Changing a minibinder against a putative nucleotidyltransferase

The target is a putative nucleotidyltransferase from Sphingomonadaceae.

Target sequence: MADADGIMLSERDRAIVRSVLSPFADRIDRVGVFGSRALGSARPASDIDLVIWGDLDARTLARLGTLFGESSLAVSVDVILYGPELAAALRRHIDRAAKTLFTRDDLRADVVRTGMTG

Starting binder sequence: PERQVERNLRILRDLIAGMPPAAQREIREVIREALETGEADDLAAGRINDPGLLMYEVEKLLRRRRARRQ

The predicted pose of the binder on its target:
Amino acid sequence: MADADGIMLSERDRAIVRSVLSPFADRIDRVGVFGSRALGSARPASDIDLVIWGDLDARTLARLGTLFGESSLAVSVDVILYGPELAAALRRHIDRAAKTLFTRDDLRADVVRTGMTG
Amino acid sequence: PERQVERNLRILRDLIAGMPPAAQREIREVIREALETGEADDLAAGRINDPGLLMYEVEKLLRRRRARRQ
């Protein structure tokens, strides 16, 4: 359940992350977790390191940082965009070890439940 | 545990060796500060075993230090 995908995040924290990201679902292909929470070595106070595959610009990334900072998450969230500007060694780590937290469909399902599309 | 921390620091030293001395000093300073406050516990405990992730964590600490100074 909580660790079925191998990601060290509680159901509560996953729901908060989803709620912050779901308004941007049309611009997001996939959301991954990397770093200690993906490697299985996280502590309760460890950051949440998110990587996004999608069509986001710098303004939207900055907005997401603000929204996560304003959320009820107890730890810091760092959000990066997957792309050619990532340092090669970091991109290799993400390619090898990142784990999918949400797909676009997962994010859109939250929006559909709230009646946003209807 | 102590051996993994020492190995990670040695790897980091090699990764930054080509940087200007001031940049190397800043990185050493930010790591020292983060170890004292517990902010770098994953780094210190050797839970980060990947050079790419190691440098990412250092850069994160640098960004946070610079943001606090503003």

None of these binders was made or assayed; structures and binding effects alike are predictions.

1. The variant D50R, G52I, K60I is predicted to be very harmful. In the starting binder, Lys60 on helix 4 forms salt bridges with target Asp47, Asp49 and Asp78, while loop residue Asp50 pairs with target Arg96. Isoleucine removes the charge from the former and arginine reverses the latter, and Ile52 adds bulk where glycine grazed target Ala89 and Leu90. No reliable binding mode emerges, plausibly because the charges no longer match, and the starting design stays.

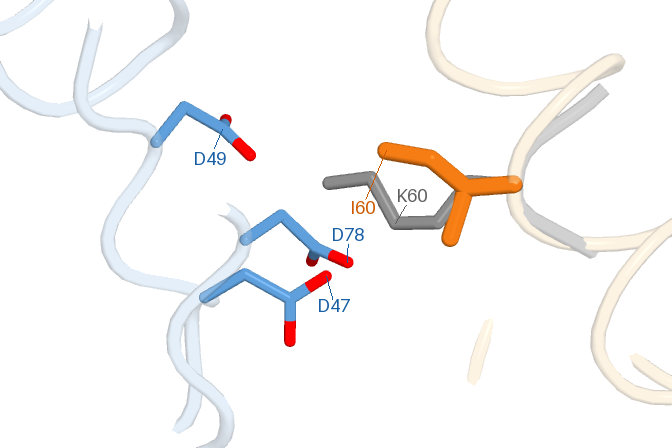
K60I laid onto the earlier design's pose near target Asp47, Asp49 and Asp78, with the old side chain gray, the new one orange and target residues blue. Only one of the repeated predictions is pictured each time, with dashes for its possible hydrogen bonds; only those that persist from model to model count as bonds in the text.

2. The calculation strongly disfavors R47F, D50Y, R64K. The binder loop takes aromatic rings where Arg47 lay against target Ser41 and Asp50 engaged target His93 and Arg96. On helix 4, Lys64 keeps the charge that paired with target Asp47 and Asp78. The loop changes look more disruptive, but the variant cannot be placed well enough to tell.

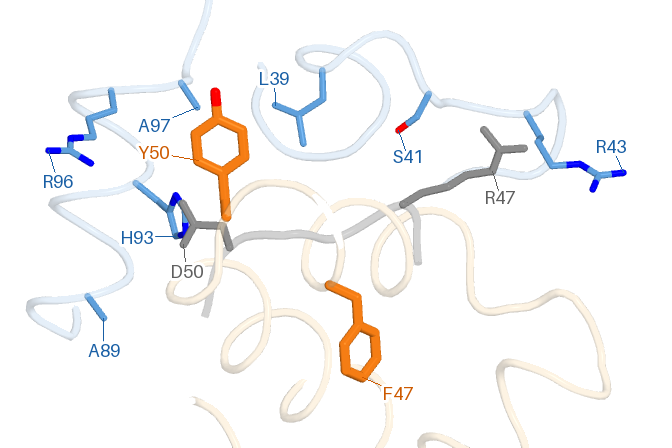
D50Y and R47F with target residues including Ser41, Arg43, His93 and Arg96.

3. With Y56M, K60H, R64H, the modelled interface deteriorates badly. Helix 4 gives up the Tyr56 ring that rested on target Phe34 and Leu90, and mostly neutral histidines replace the basic residues facing the target's aspartates. Either loss could explain why no dependable pose is found.

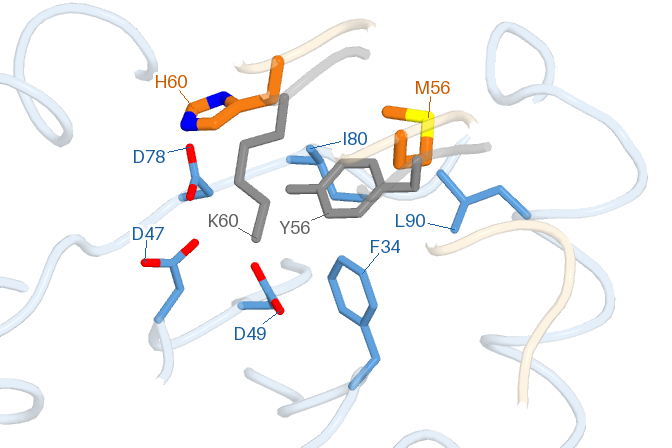
Y56M and K60H laid onto the earlier pose, near target Phe34, Leu90, Asp47, Asp49 and Asp78.

4. Predicted affinity is much lower for D50N, Y56H, K60R. These look mild, but binder Asn50 cannot form a salt bridge with target Arg96, His56 offers target Phe34 a smaller ring, and Arg60 brings a broad guanidinium where lysine's compact tip sat among the aspartates. The binder's placement is uncertain, and the effects cannot be separated.

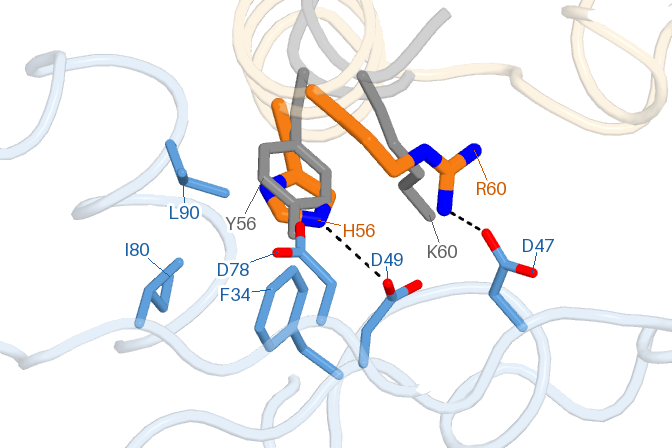
Y56H and K60R beside target Phe34, Leu90, Asp47, Asp49 and Asp78.

5. The combination D50L, Y56E, R64P is heavily disfavored by the calculation. Binder Leu50 cannot hydrogen bond to target His93 as aspartate did, Glu56 puts an acid where a ring met hydrophobic side chains, and Pro64 removes a charge and probably distorts helix 4. No convincing complex results.

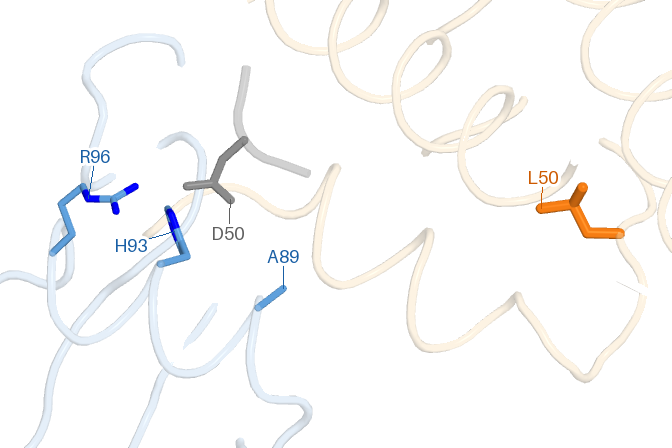
D50L laid onto the earlier pose, with target Ala89, His93 and Arg96.

6. Together, D41W, R47Q and G52V are predicted to be harmful. On binder helix 3, Trp41 still leans on target Arg43 but loses the aspartate's salt bridge. Gln47 keeps the contact with target Ser41, and Val52 now presses against target Ala89 and Leu90. The added packing brings no net gain, perhaps because of the lost charge pair or crowding at position 52.

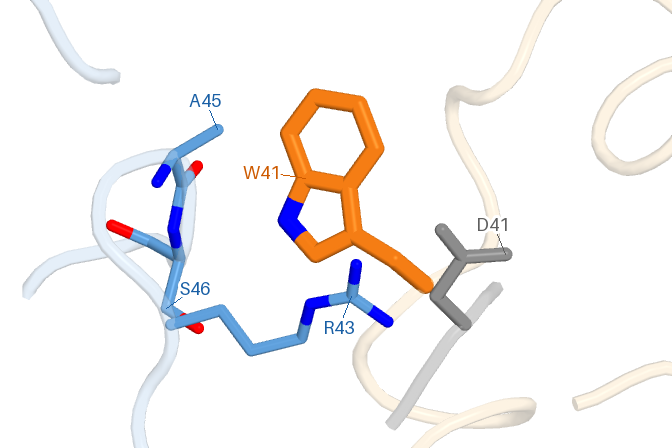
D41W next to target Arg43, Ala45 and Ser46.

7. The changes Q4E, I27V and E57Q are predicted to be harmless, though no help. Binder positions 4 and 27, on helices 1 and 2, make no lasting target contact. On helix 4, Glu57 sat close to the like charges of target Asp47 and Asp49, whereas Gln57 hydrogen bonds to Asp49. That looks better, and the contacts do not explain the flat result. The starting design is kept.

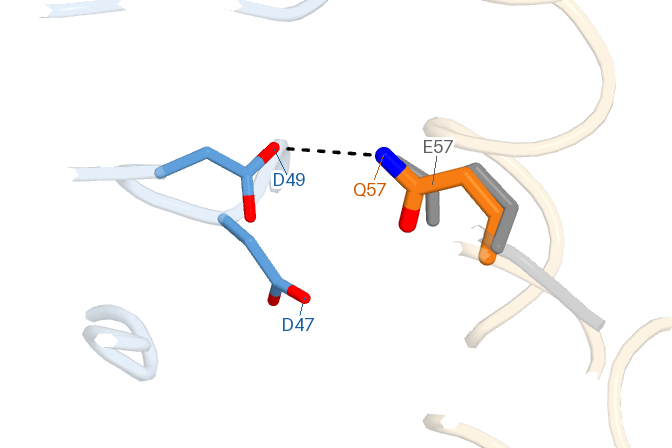
E57Q facing target Asp47 and Asp49.

8. Predicted affinity is about the same with A34G, D41E, D42F. Binder Glu41 preserves the salt bridge to target Arg43, and position 34 on helix 2 stays off the interface. On helix 3, Phe42 gives up the aspartate's hydrogen bonds to target Ser36 and Ser46 and finds no steady partner, which suggests those bonds are dispensable here. The variant is not carried forward.

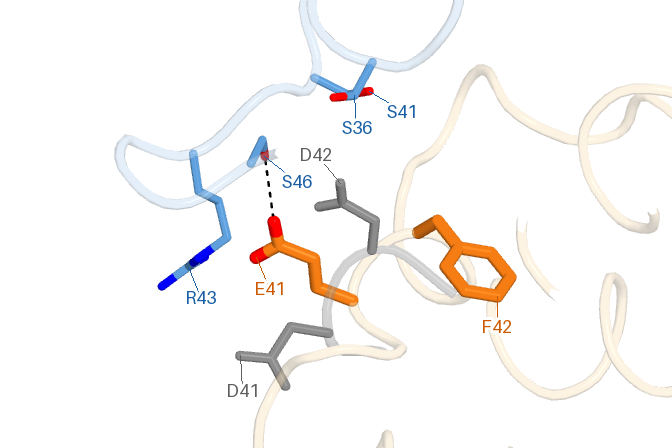
D42F and D41E with target Ser36, Ser41, Arg43 and Ser46.

9. With N8Y, Y56H, R69A, the modelled interface improves greatly, and this becomes the best design so far. Binder His56 keeps the packing against target Phe34 and Leu90 and adds a hydrogen bond to target Asp78, as suits a polar ring between hydrophobic and acidic surfaces. Elsewhere, binder Leu15, Asp41 and Arg47 gain packing with target Ala89, Ala45 and Arg43 respectively, while binder Arg64 loses its bridge to Asp78. Positions 8 and 69 make no steady contact, so His56 is the likeliest cause, though it is not isolated. The same change in variant 4 may have been undone by its companions.

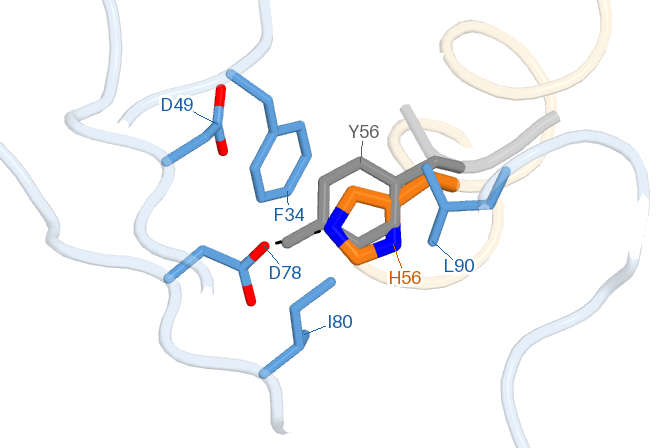
Y56H among target Phe34, Asp49, Asp78, Ile80 and Leu90.

10. The variant D42L, D50S, K60R has far lower predicted affinity. Binder Leu42 cannot hydrogen bond to the target serines, Ser50 lacks the charge that paired with target Arg96, and no trustworthy pose remains. Variant 8 tolerated losing Asp42, so suspicion falls on positions 50 and 60, both also changed in variant 4.

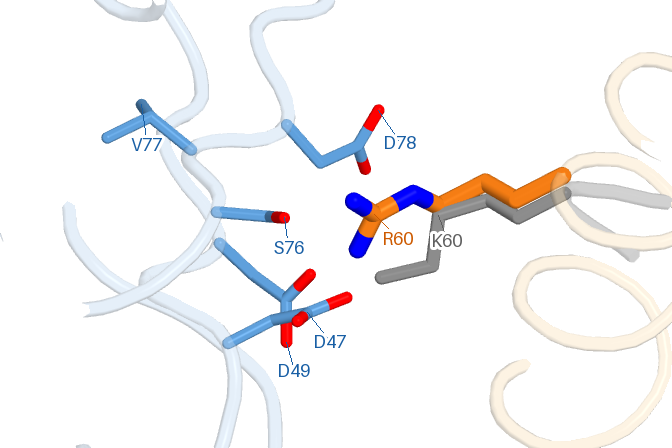
K60R laid onto the earlier pose, near target Asp47, Asp49 and Asp78.

11. The calculation disfavors L15N, R47E, H56Y. Binder Tyr56 touches target Ile80 as well as Phe34 and Leu90, but the hydrogen bond to Asp78 is gone. Asn15 on helix 1 only brushes target Ala89, Glu47 lets go of target Ser41 and Arg43, and binder Asp41 loses its bridge to Arg43. This fits a preference for histidine at 56, although the other losses may contribute.

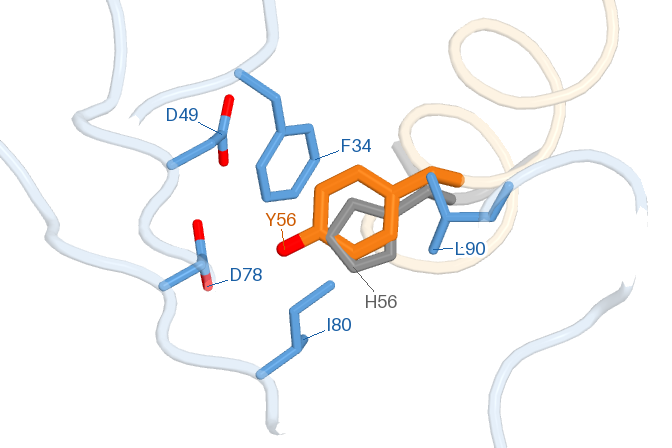
H56Y with target Phe34, Asp78, Ile80 and Leu90.

12. Introducing Q4L, A22E and L53D is predicted to do severe harm. Binder positions 4 and 22 were off the interface, but Leu53 on helix 4 nestled against target Phe34, Gly35 and His93. Burying a carboxylate in place of that leucine should be costly, and is the most plausible reason the binder no longer settles into a clear position.

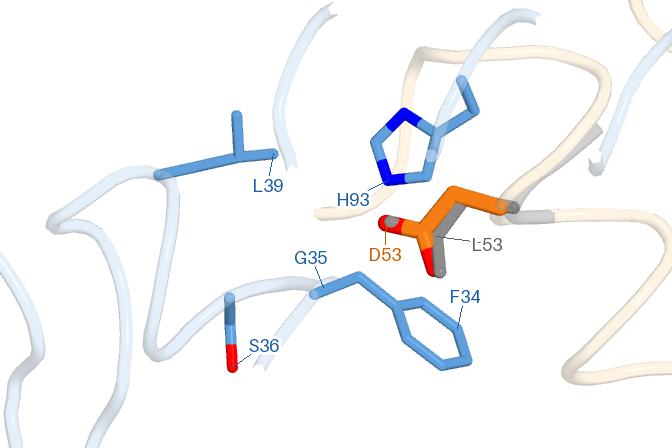
L53D near target Phe34, Gly35 and His93.

13. Predicted affinity is higher with D41P, N49T, D50S, and all three join the best design so far. Binder Pro41 lies against target Arg43 and Ala45 without the old salt bridge. Ser50 gives up the pairing with target Arg96 but hydrogen bonds to target His93 while staying packed against it, and Thr49 has no steady partner. Binder Asp42 gains packing with target Ser36, as Arg47 loses its hold on target Ser41 and Arg43. No single change can take the credit, but neither salt bridge seems essential, and the acceptance of Ser50 points toward K60R as the trouble in variant 10.

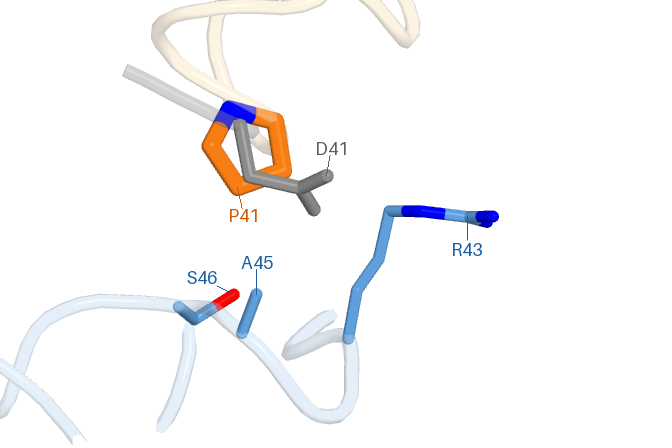
D41P beside target Arg43, Ala45 and Ser46.

14. The modelled interface deteriorates sharply with L53I, K60R, R63H, all on helix 4. Binder Arg63 only skimmed target Asp78, so the others are likelier causes. Isoleucine branches nearer the backbone than leucine and may fit target Phe34 and Gly35 poorly, and arginine again replaces the lysine among the aspartates. Without a credible pose, this remains inference.

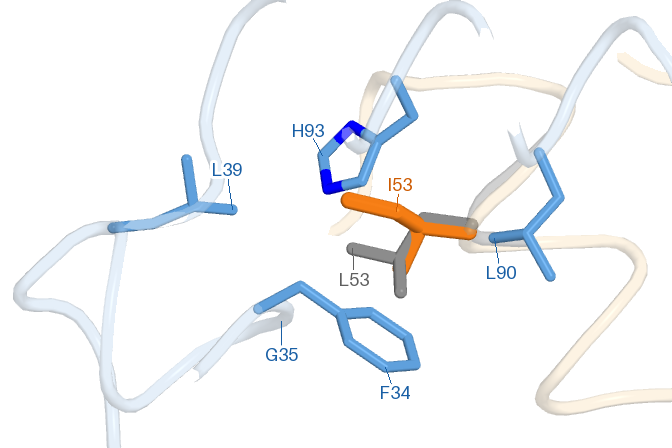
L53I laid onto the earlier pose, with target Phe34, Gly35, Leu90 and His93.

15. The set L15M, H56W, K60H is strongly disfavored by the calculation. Binder Met15 remains hydrophobic, which should suit target Ala89, but Trp56 may be too large for the site between target Phe34 and Asp78. His60 has neither the reach nor the dependable charge of lysine. The complex is left poorly defined.

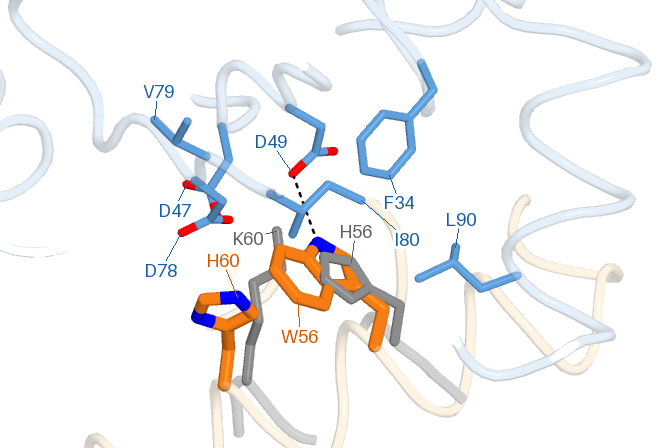
H56W and K60H near target Phe34, Asp47, Asp49, Asp78 and Leu90.

16. For L53R, E57R, K60M, predicted affinity falls steeply. Binder Arg57 might in principle complement target Asp47 and Asp49, but Met60 removes the charge already paired with them, and Arg53 puts a long cation where leucine met target Phe34. No reliable arrangement is found, so the merit of Arg57 alone is unknown.

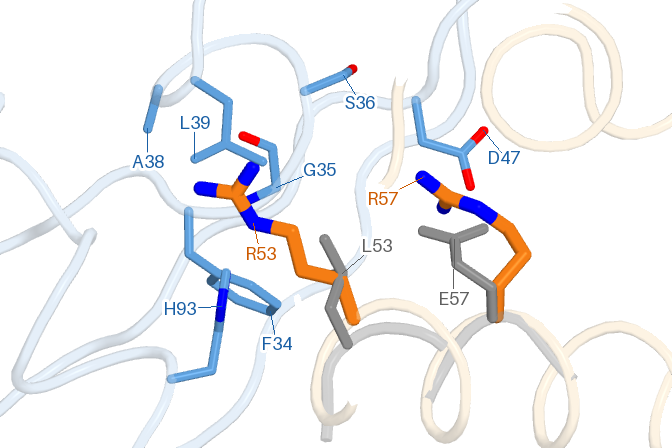
L53R and E57R laid onto the earlier pose, near target Phe34, Gly35, Asp47 and His93.

17. The variant P41I, G52S, E57D is predicted to be very harmful. Binder Ile41 replaces the rigid proline against target Arg43 and Ala45, Ser52 adds a polar group near target Ala89 and Leu90, and Asp57 keeps an acid by the target's aspartates. The binder cannot be placed with confidence, and the earlier contacts do not readily explain so large an effect.

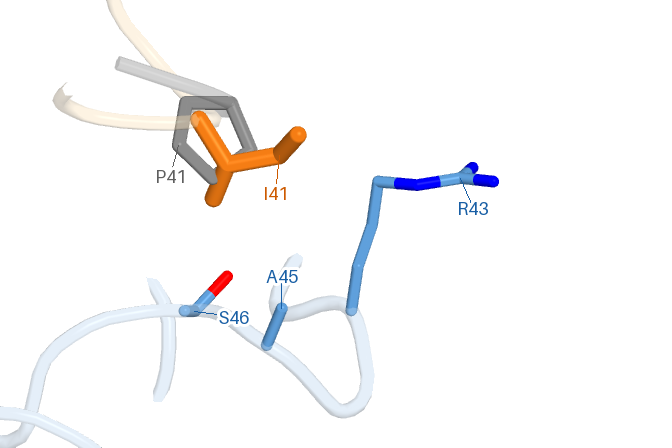
P41I with target Arg43, Ala45 and Ser46.

The best design overall is variant 13, which carries N8Y, D41P, N49T, D50S, Y56H and R69A. Its interface is confidently modelled, and the calculation favors it by a wide margin over the start.

Final binder sequence: PERQVERYLRILRDLIAGMPPAAQREIREVIREALETGEAPDLAAGRITSPGLLMHEVEKLLRRRRARAQ

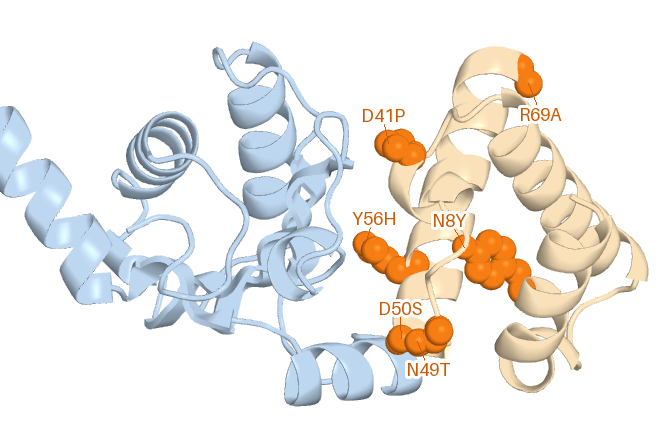
The final complex, with the target pale blue, the binder pale orange and side chains that differ from the start as orange spheres.

The predictions favor a binder anchored by helix 4: Leu53 against target Phe34, Gly35 and His93; His56 on target Phe34 and Leu90, with a hydrogen bond to Asp78; and Lys60 paired with target Asp47 and Asp49. Around this core they favor a hydrophobic Leu15 at target Ala89, a compact Pro41 at target Arg43 and Ala45, and a small, polar Ser50 at target His93. Binder Asp42 bonds to target Ser36 and Ser46 but appears replaceable, and position 57 tolerated glutamine in place of glutamate.

The predictions argue against replacing binder Leu53 or Lys60, even conservatively, and suggest caution about bulk at position 50 or any side chain at Gly52. Every variant with such a change fared worse, although each also carried other changes, so these are recurring patterns rather than isolated effects.